Engineer: The surface this antibody Fv covers is a patch of strands and neighbouring loops on a bacterial TIGR04076 family protein.

The target sequence is: MAVTFPKIGNQVIAKVIGMQNDCTIGMKVGDEFELSVHQCGNFCGYFYHNLFNWVTTLQFGGTFPLFENPDIQVWDCPNAKNRVQVELKRIKR

The starting Fv is: VH: EVQLVQSGAEVKKPGASVKVSCKASGYTFIGYVIHWVRQAPGQGLEWIGYINTLQDITTYRRKFQGRVTMTADTSTSTVYMELSSLRSEDTAVYYCARGSRPGNSYTAFDYWGQGTLVTVSS VL: DVQVTQSPSSLSASVGDRVTITCRSSQSLKLDESTYLLSWYLHKPGKAPQLLIYEASKRASGVPDRFSGSGSGTDFTLTISSLQPEDFATYYCQQNISLPLTFGQGTKVEIK

Folding the sequences together gives this model.
């Protein structure tokens, strides 16, 4: 039996947009991951944990007013050594 | 209109420190990344590092690690770059520049300060 | 570190000439199928650098359409279709994909 994930709210895509040093788990610039409150796929668990509130916010229609485009946020990996950044983009279903 | 206005020229002795300011106006200061770049006489542009003004995250080019400190004062919309243990090869024009997208450290620099000449001479 | 190298280091040209400057990266600058993280700047002595092109091919706000960027992967080109008197300057490419962010050594465009 395979698990399935509900398609509720907006789709959220994380794209790796840059780094200083190699990501600990080997994510590469340009890699994309579908994130939701139910799953992170092969995305880094530590990074996902740090992003969870923002994934929830984007998935369910919230905004953070310091980002000019309300559908886009940019966040750093909590591992400061590597400076991996992702762009979170919500896509309405 | 977006503006970055830097402090005036400085003359320093070797071993001293310099602190250059960069006052931002015309946009929402918090959330943008501010980079510092220098140009020594007859040389190209050299990236020094950045400060993310939302998270107060700094990253410095390795050759400057330990000598450079970047800070932000959100109440005055000002970033600072302090370079210590100055040498003659630190003589350069120092620029602050804004990354074009909030939070994003991997972007072009759409607005630049006017530059601050720092001269280090014995 | 990702290095970017410009060619030529300098050139002489007349008003009205078509000018081409190349920038080669030591690693791919590809973010995705439509986006390459390469920027071009114009810099005149005594003035701040000015952004011309971002993401390899997109013109910055207020930049005349005689400036265009092209390229992919590791090879990029800035083209000035008809050089104007105000275009005599030094041009820099910059990669924006990896820290440290790095600039090309510059290309000085001089009046013939």
């Amino acid at each position: 039996m395979a698990v399935t994930f509900p398609k509720i709210g907006n789709q959220v895509i994380a794209k790796v947009i840059g780094m200083q040093n190699d990501c600990t788990i080997g994510m590469k610039v340009g890699d994309e991951f579908e994130l939701s409150v139910h799953q992170c796929g092969n995305f880094c668990g530590y990074f996902y944990h740090n992003l969870f509130n923002w994934v929830t916010t984007l998935q369910f229609g919230g905004t953070f007013p310091l980002f000019e485009n309300p559908d886009i946020q940019v966040w750093d990996c909590p591992n400061a050594k590597n400076r991996v950044q992702v762009e979170l983009k919500r896509i309405k279903r | 209109e977006v503006q970055l206005v830097q402090s005036g020229a400085e003359v320093k002795k070797p071993g001293a420190s310099v602190k250059v300011s960069c006052k931002a106006s015309g946009y929402t200061f918090i959330g943008y990344v501010i980079h510092w770049v220098r140009q020594a006489p007859g040389q190209g542009l050299e990236w020094i590092g950045y400060i993310n003004t939302l998270q107060d995250i700094t990253t410095y080019r390795r050759k400057f690690q330990g000598r450079v400190t970047m800070t932000a004062d959100t109440s005055t919309s000002t970033v600072y770059m302090e370079l210590s243990s100055l040498r003659s090869e630190d003589t350069a024009v120092y620029y602050c520049a804004r990354g074009s997208r909030p939070g994003n450290s991997y972007t072009a620099f759409d607005y630049w300060g006017q530059g601050t000449l720092v001269t280090v001479s014995s | 570190d990702v290095q970017v190298t410009q060619s030529p280091s300098s050139l002489s040209a007349s008003v009205g000439d078509r000018v081409t400057i190349t920038c080669r990266s030591s690693q791919s600058l590809k973010l995705d199928e439509s986006t390459y993280l390469l920027s071009w700047y114009l810099h005149k002595p005594g003035k701040a650098p000015q952004l011309l092109i971002y993401e390899a091919s997109k013109r910055a706000s207020g930049v005349p359409d005689r400036f265009s960027g092209s390229g992919s992967g590791t090879d990029f080109t800035l083209t000035i279709s008809s050089l104007q008197p105000e275009d005599f300057a030094t041009y820099y490419c910059q990669q924006n994909i990896s820290l440290p962010l790095t600039f090309g050594q510059g290309t000085k465009v001089e009046i013939k």

How do they meet?

Analyst: All the structures and outcomes here are computed predictions, and none is a measurement. Numbering is sequential along each chain. Binder residues are marked heavy or light, and the rest belong to the target.

The heavy CDR3 loop lies against F67, V74, Q85, G18 and M19. Heavy CDR1 and CDR2 reach F64, L66, E68, W75, D76 and R83, while the light chain covers K15, I17, M19, Q20 and V29. Each mutant is made from the best design so far, the template, and compared with it.

Engineer: What happens with heavy Y32→K + P102→K + S105→N?

Analyst: This mutant is predicted to bind far more weakly. In the template, heavy Y32 hydrogen-bonds to E68, heavy P102 rests against F67, and heavy S105 bonds to Q85 through backbone and side chain. The mutant has no reliable placement, so its contacts are unknown and no replacement can be singled out.

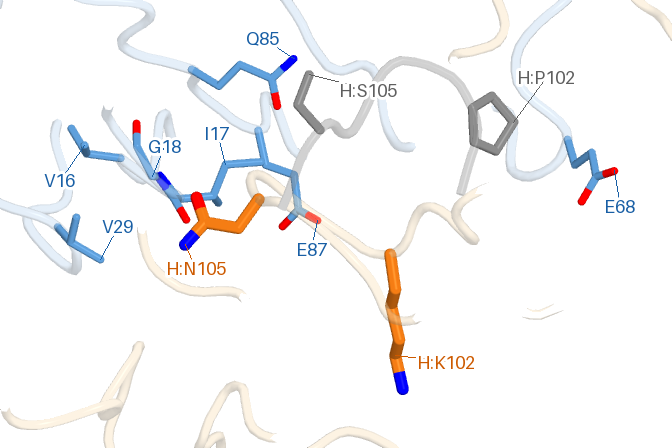
Heavy P102→K + S105→N are overlaid on the template's pose near E68 and Q85, with old side chains gray, new ones orange and target residues blue. In every panel, a dashed line is a polar contact in that particular model; the description keeps to bonds found in a majority of the models.

Engineer: And heavy Y50→R, in CDR2?

Analyst: Predicted binding is much weaker. Heavy Y50 only grazes D76 and R83, yet with arginine there the complex cannot be modelled with confidence. A positive charge near R83 may be unwelcome, or the ring may support the binder's own loops.

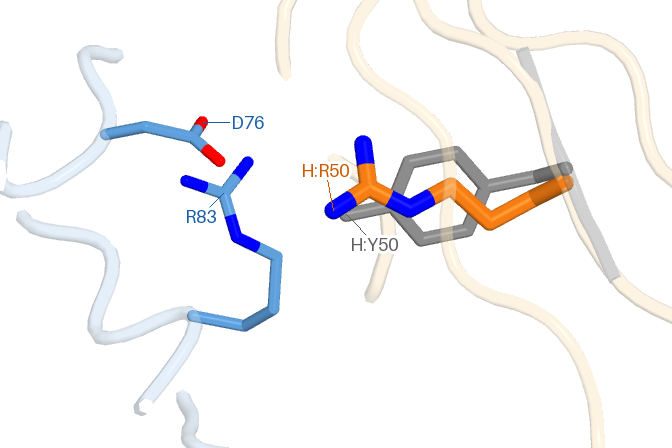
Heavy Y50→R is overlaid on the template's pose beside D76 and R83.

Engineer: What about heavy P102→I + heavy G103→I + light D32→W?

Analyst: It is expected to bind far more weakly. The original residues supply, in that order, packing against F67, a backbone hydrogen bond to Q85 and a salt bridge with K15. Tryptophan cannot keep that salt bridge, but without a trustworthy structure the cause stays open.

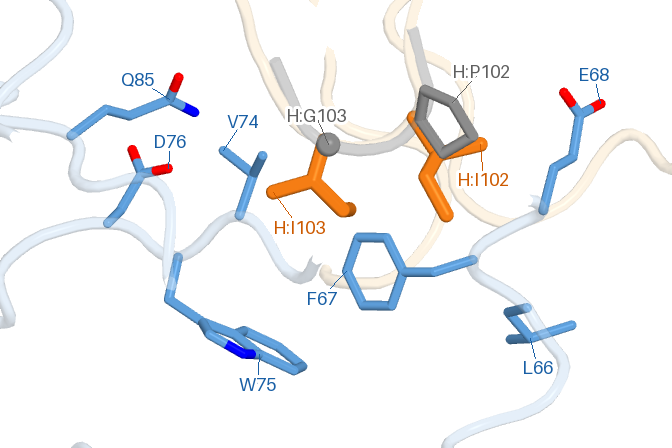
Heavy P102→I + G103→I are overlaid on the template's pose near F67, V74 and Q85.

Engineer: How does heavy Y106→F, in CDR3, fare?

Analyst: It is predicted to bind more tightly and becomes the template. The tyrosine lies against G18, M19 and Q85 and hydrogen-bonds to the backbones of M19 and R83. Phenylalanine gives up those bonds, keeps the packing and also reaches I17. Perhaps the hydroxyl's bonds do not repay the cost of taking it out of water.

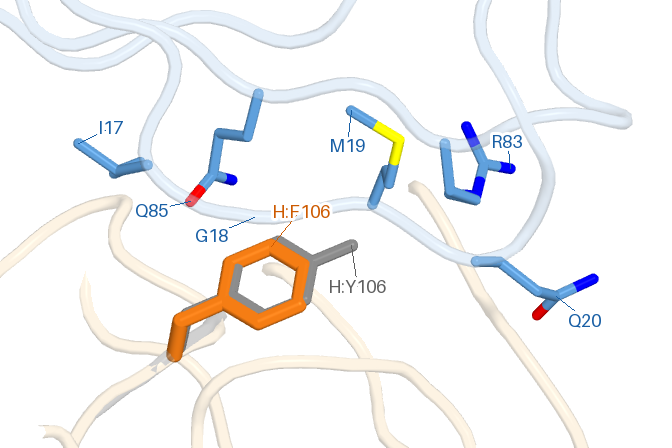
Heavy Y106→F is shown with I17, G18, M19, R83 and Q85.

Engineer: What comes of heavy T58→V + heavy F106→Y + light I97→L?

Analyst: The prediction is much weaker binding. Heavy V58 keeps the backbone bond to R83, and light L97 still touches V29. Heavy Y106 bonds to the target backbone again but leaves I17, and light L99 loses its backbone pairing with M19. Undoing the phenylalanine probably contributes, though the other replacements may too.

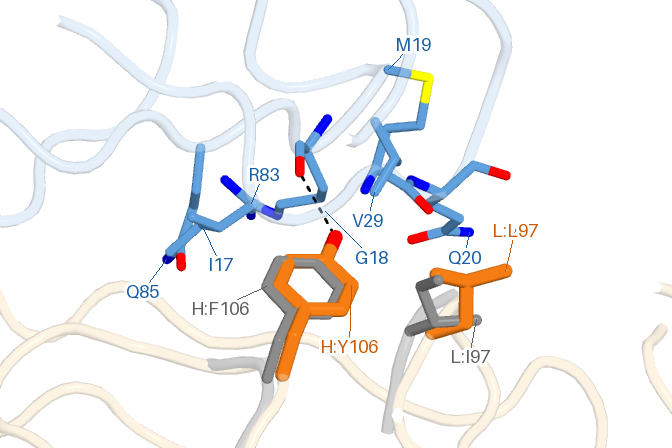
Heavy F106→Y + light I97→L appear with I17, M19, V29 and R83.

Engineer: What does heavy G103→I do alone?

Analyst: It is modelled as binding far more weakly. The glycine makes a backbone bond to Q85, and no dependable arrangement emerges with isoleucine. A side chain that branches right beside the backbone may distort this part of the loop.

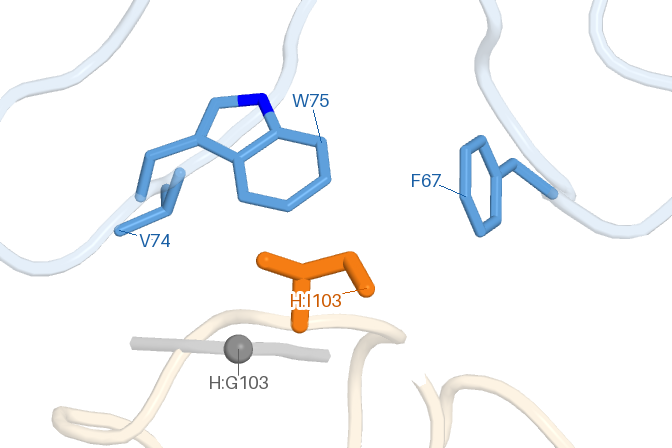
Heavy G103→I is shown near F67, V74 and W75.

Engineer: And next door, heavy N104→L?

Analyst: Computed binding is much weaker. The asparagine sits against V74, and the mutant's position on the target is uncertain. Leucine might seem a natural partner for valine, so the contact does not explain this. Asparagine may help hold the loop's shape.

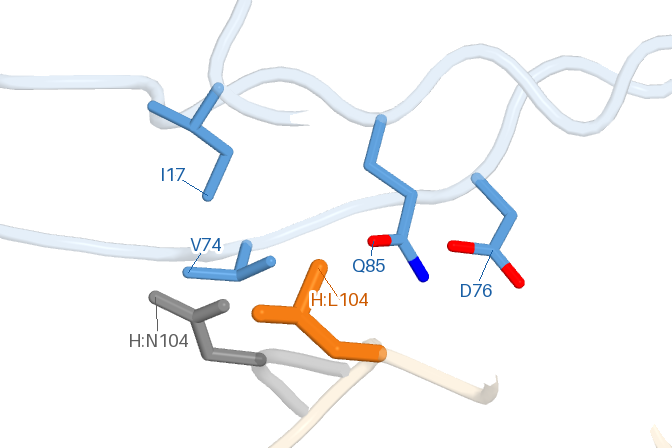
Heavy N104→L appears among I17, V74, D76 and Q85.

Engineer: How about heavy Q55→L + T58→Q + S105→H?

Analyst: That mutant is predicted to bind far more weakly. In the template, heavy Q55 touches W75, the backbone of heavy T58 bonds to R83, and heavy S105 bonds to Q85. There is no credible model of what replaces those contacts.

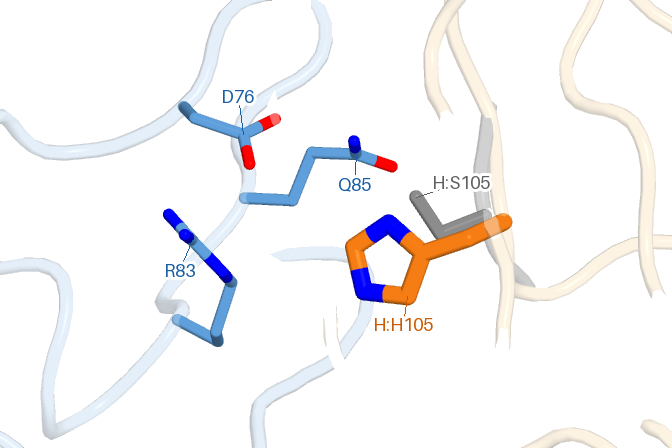
Heavy S105→H is overlaid on the template's pose near D76, R83 and Q85.

Engineer: And heavy S105→H by itself?

Analyst: It too is expected to bind far more weakly, again with no settled placement. This replacement could therefore account for the previous result. Serine hydrogen-bonds to Q85 at close range, and a ring probably does not fit there.

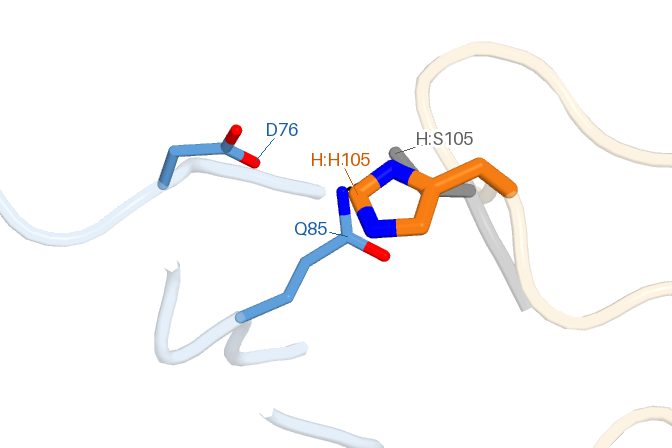
Heavy S105→H is shown beside D76 and Q85.

Engineer: What does light S98→R, in CDR3, do?

Analyst: The mutant is predicted to bind more tightly, and it becomes the template, keeping heavy F106. The serine only brushes M19 and Q20. Arginine lies along M19, hydrogen-bonds to the Q20 backbone and forms a salt bridge with D22, so its length and charge appear to suit this acidic loop. Elsewhere, heavy Y32 gains packing with E68, heavy N104 with I17, and light D32 with K15.

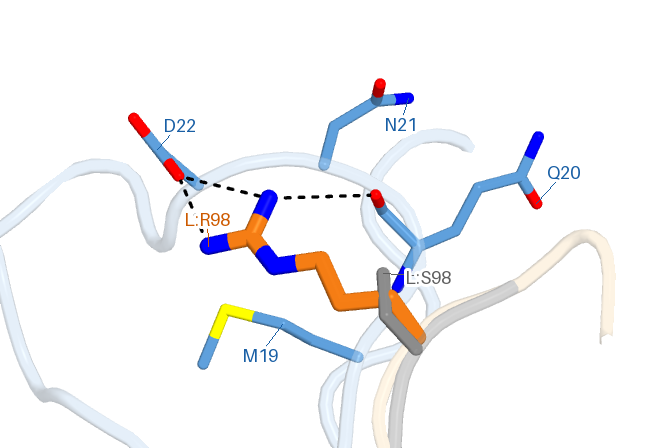
Light S98→R appears with M19, Q20, N21 and D22.

Engineer: What about heavy N104→R?

Analyst: Much weaker binding is predicted. Arginine keeps the contacts with I17 and V74 and adds a salt bridge to E87. Heavy CDR2 also gains contacts with D76 and F67, while heavy Y32 loses its packing against E68. These changes do not explain so large a drop. Together with the leucine result, it suggests that the loop depends on asparagine here.

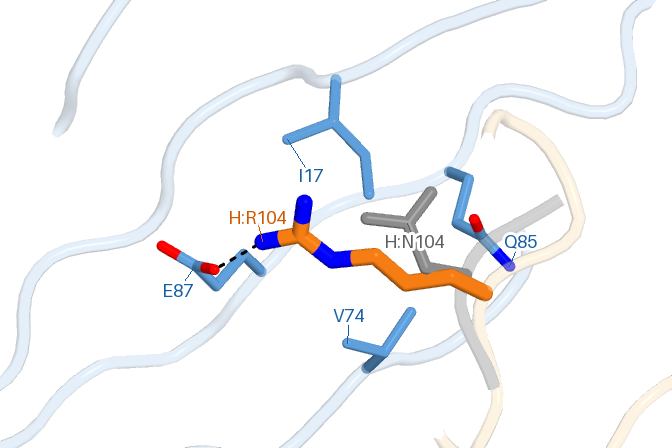
Heavy N104→R is shown with I17, V74, Q85 and E87.

Engineer: How does heavy S105→V compare?

Analyst: Predicted binding is about the same, so the template stays. Valine keeps the backbone bond to Q85 and trades the side-chain hydrogen bond for packing on that residue. Given the histidine result, small size seems to matter more than the hydroxyl.

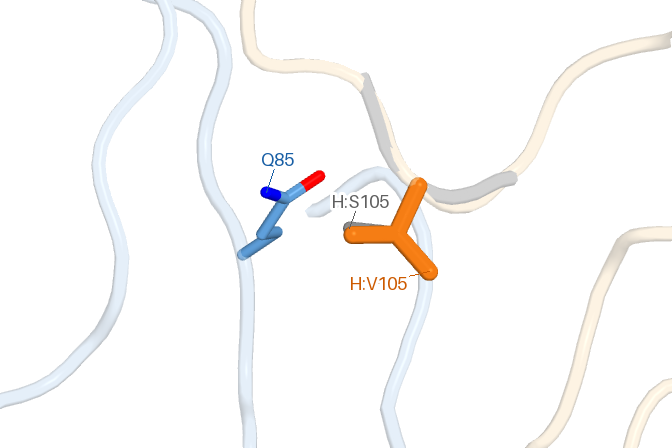
Heavy S105→V is shown beside Q85.

Engineer: And heavy T58→D, in CDR2?

Analyst: Computed binding is essentially unchanged, and the replacement is not kept. The bond to R83 comes from the backbone, so aspartate preserves it. Heavy N104 loses its contact with V74 at no evident cost.

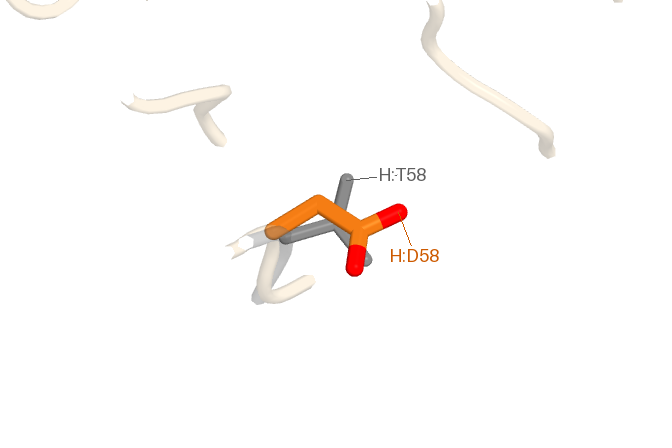
Heavy T58→D is shown with no target residue close enough to draw.

Engineer: What about heavy T58→Q?

Analyst: It is predicted to bind about as tightly as the template, which keeps threonine. The backbone bond to R83 persists here too, suggesting that the side chain has little part in the interface.

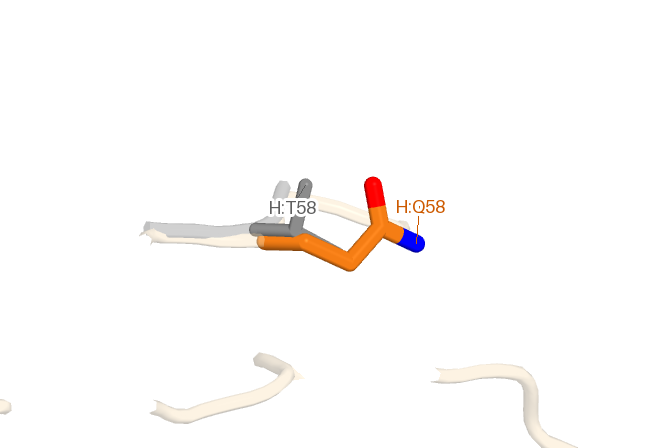
Heavy T58→Q appears without any target residue near enough to include.

Engineer: What happens with heavy L54→F + G103→L + S105→V?

Analyst: This mutant is predicted to bind more tightly, and all three replacements enter the template. Heavy L54 by now touches only W75, whereas phenylalanine reaches F64 and L66 as well. Heavy L103 keeps the backbone bond to Q85 and adds packing against L66, F67, V74 and W75. Heavy V105 again bonds to Q85 through its backbone and rests against it. Packing is lost between heavy Y32 and E68, heavy Q55 and W75, and heavy I57 and D76.

Fuller coverage of the hydrophobic patch is a plausible reason, since the valine alone is neutral, but no single replacement can take the credit. Leucine branches farther from the backbone than isoleucine, which may explain their contrast at heavy 103, although the surrounding sequence differs too.

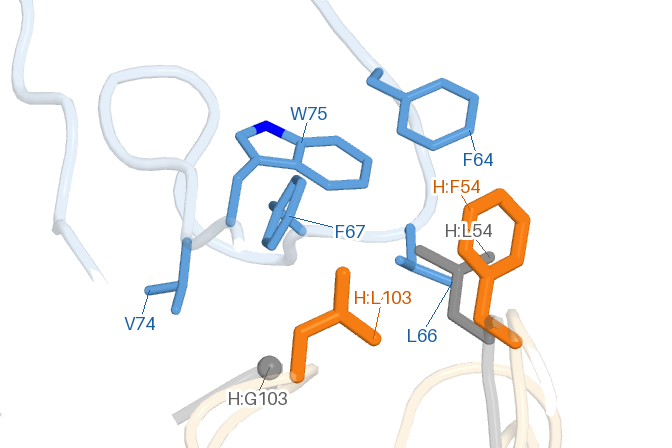
Heavy L54→F + G103→L appear with F64, L66, F67, V74 and W75.

Engineer: And heavy Y50→E + heavy V105→Q + light R98→Y?

Analyst: Binding is expected to be far weaker. Light Y98 touches M19 and V29 but lacks arginine's bonds to Q20 and D22. Heavy E50 only skims R83 and no longer reaches D76, while heavy Q105 keeps the Q85 contacts and adds a hydrogen bond to R83. Heavy R101 gains a salt bridge with E87, and heavy P102 leaves F67. Losing the D22 pairing may matter, but the effects cannot be separated.

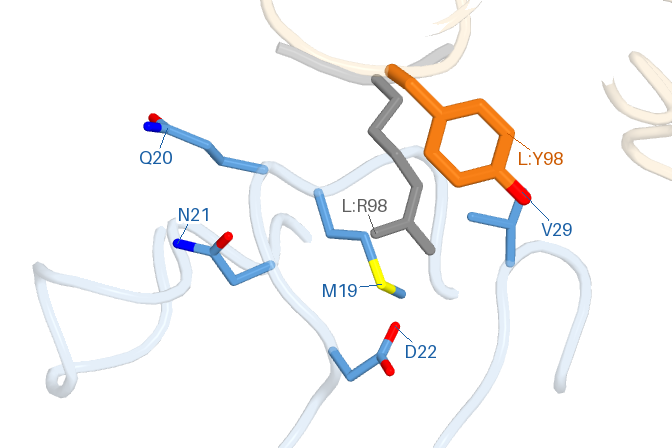
Light R98→Y is shown with M19, Q20, D22 and V29.

Engineer: How does heavy L103→Y fare?

Analyst: It is predicted to bind more weakly, so leucine stays. Tyrosine retains the contacts with L66, F67, V74 and Q85 and adds a hydrogen bond to the L66 backbone, but loses W75. Light D32 gains packing with K15, while heavy Y32 loses its bond to E68 and heavy P102 its contact with F67. The larger ring may push its neighbours out of place.

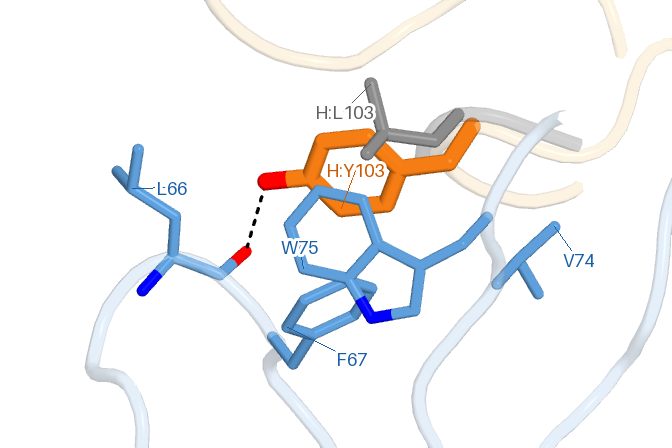
Heavy L103→Y appears among L66, F67, V74 and W75.

Engineer: Which design comes out best overall?

Analyst: The one carrying heavy L54→F + G103→L + S105→V + Y106→F together with light S98→R. It is predicted to bind far more tightly than the starting Fv, and its interface is modelled with confidence.

Its sequence is: VH: EVQLVQSGAEVKKPGASVKVSCKASGYTFIGYVIHWVRQAPGQGLEWIGYINTFQDITTYRRKFQGRVTMTADTSTSTVYMELSSLRSEDTAVYYCARGSRPLNVFTAFDYWGQGTLVTVSS VL: DVQVTQSPSSLSASVGDRVTITCRSSQSLKLDESTYLLSWYLHKPGKAPQLLIYEASKRASGVPDRFSGSGSGTDFTLTISSLQPEDFATYYCQQNIRLPLTFGQGTKVEIK

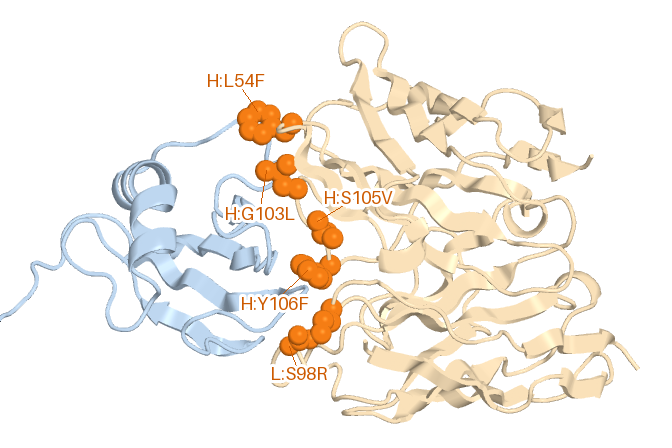
The whole final complex shows the target in pale blue and the binder in pale orange, with side chains that differ from the start as orange spheres.

Engineer: So what does this target want from a binder?

Analyst: The predictions favor hydrophobic side chains over the patch formed by F64, L66, F67, V74 and W75, supplied here jointly by phenylalanine at heavy 54 and leucine at heavy 103. They also favor phenylalanine over tyrosine at heavy 106, against I17, G18 and M19, and a long, positive side chain at light 98 to reach D22.

Backbone hydrogen bonds appear to anchor the loops: heavy 103 and 105 to Q85, heavy 58 to R83, and light 97 and 99 to M19. Heavy Y32 with E68 and light D32 with K15 add polar pairings, though neither is tested alone. Heavy 105 suits a small residue such as serine or valine, while heavy 58 accepts threonine, aspartate or glutamine.

The predictions argue against isoleucine or tyrosine at heavy 103, histidine at heavy 105, arginine at heavy 50, and exchanging heavy N104 for leucine or arginine. An added hydrogen bond or salt bridge does not ensure tighter predicted binding here, and seems to help only when the side chain also fits its loop.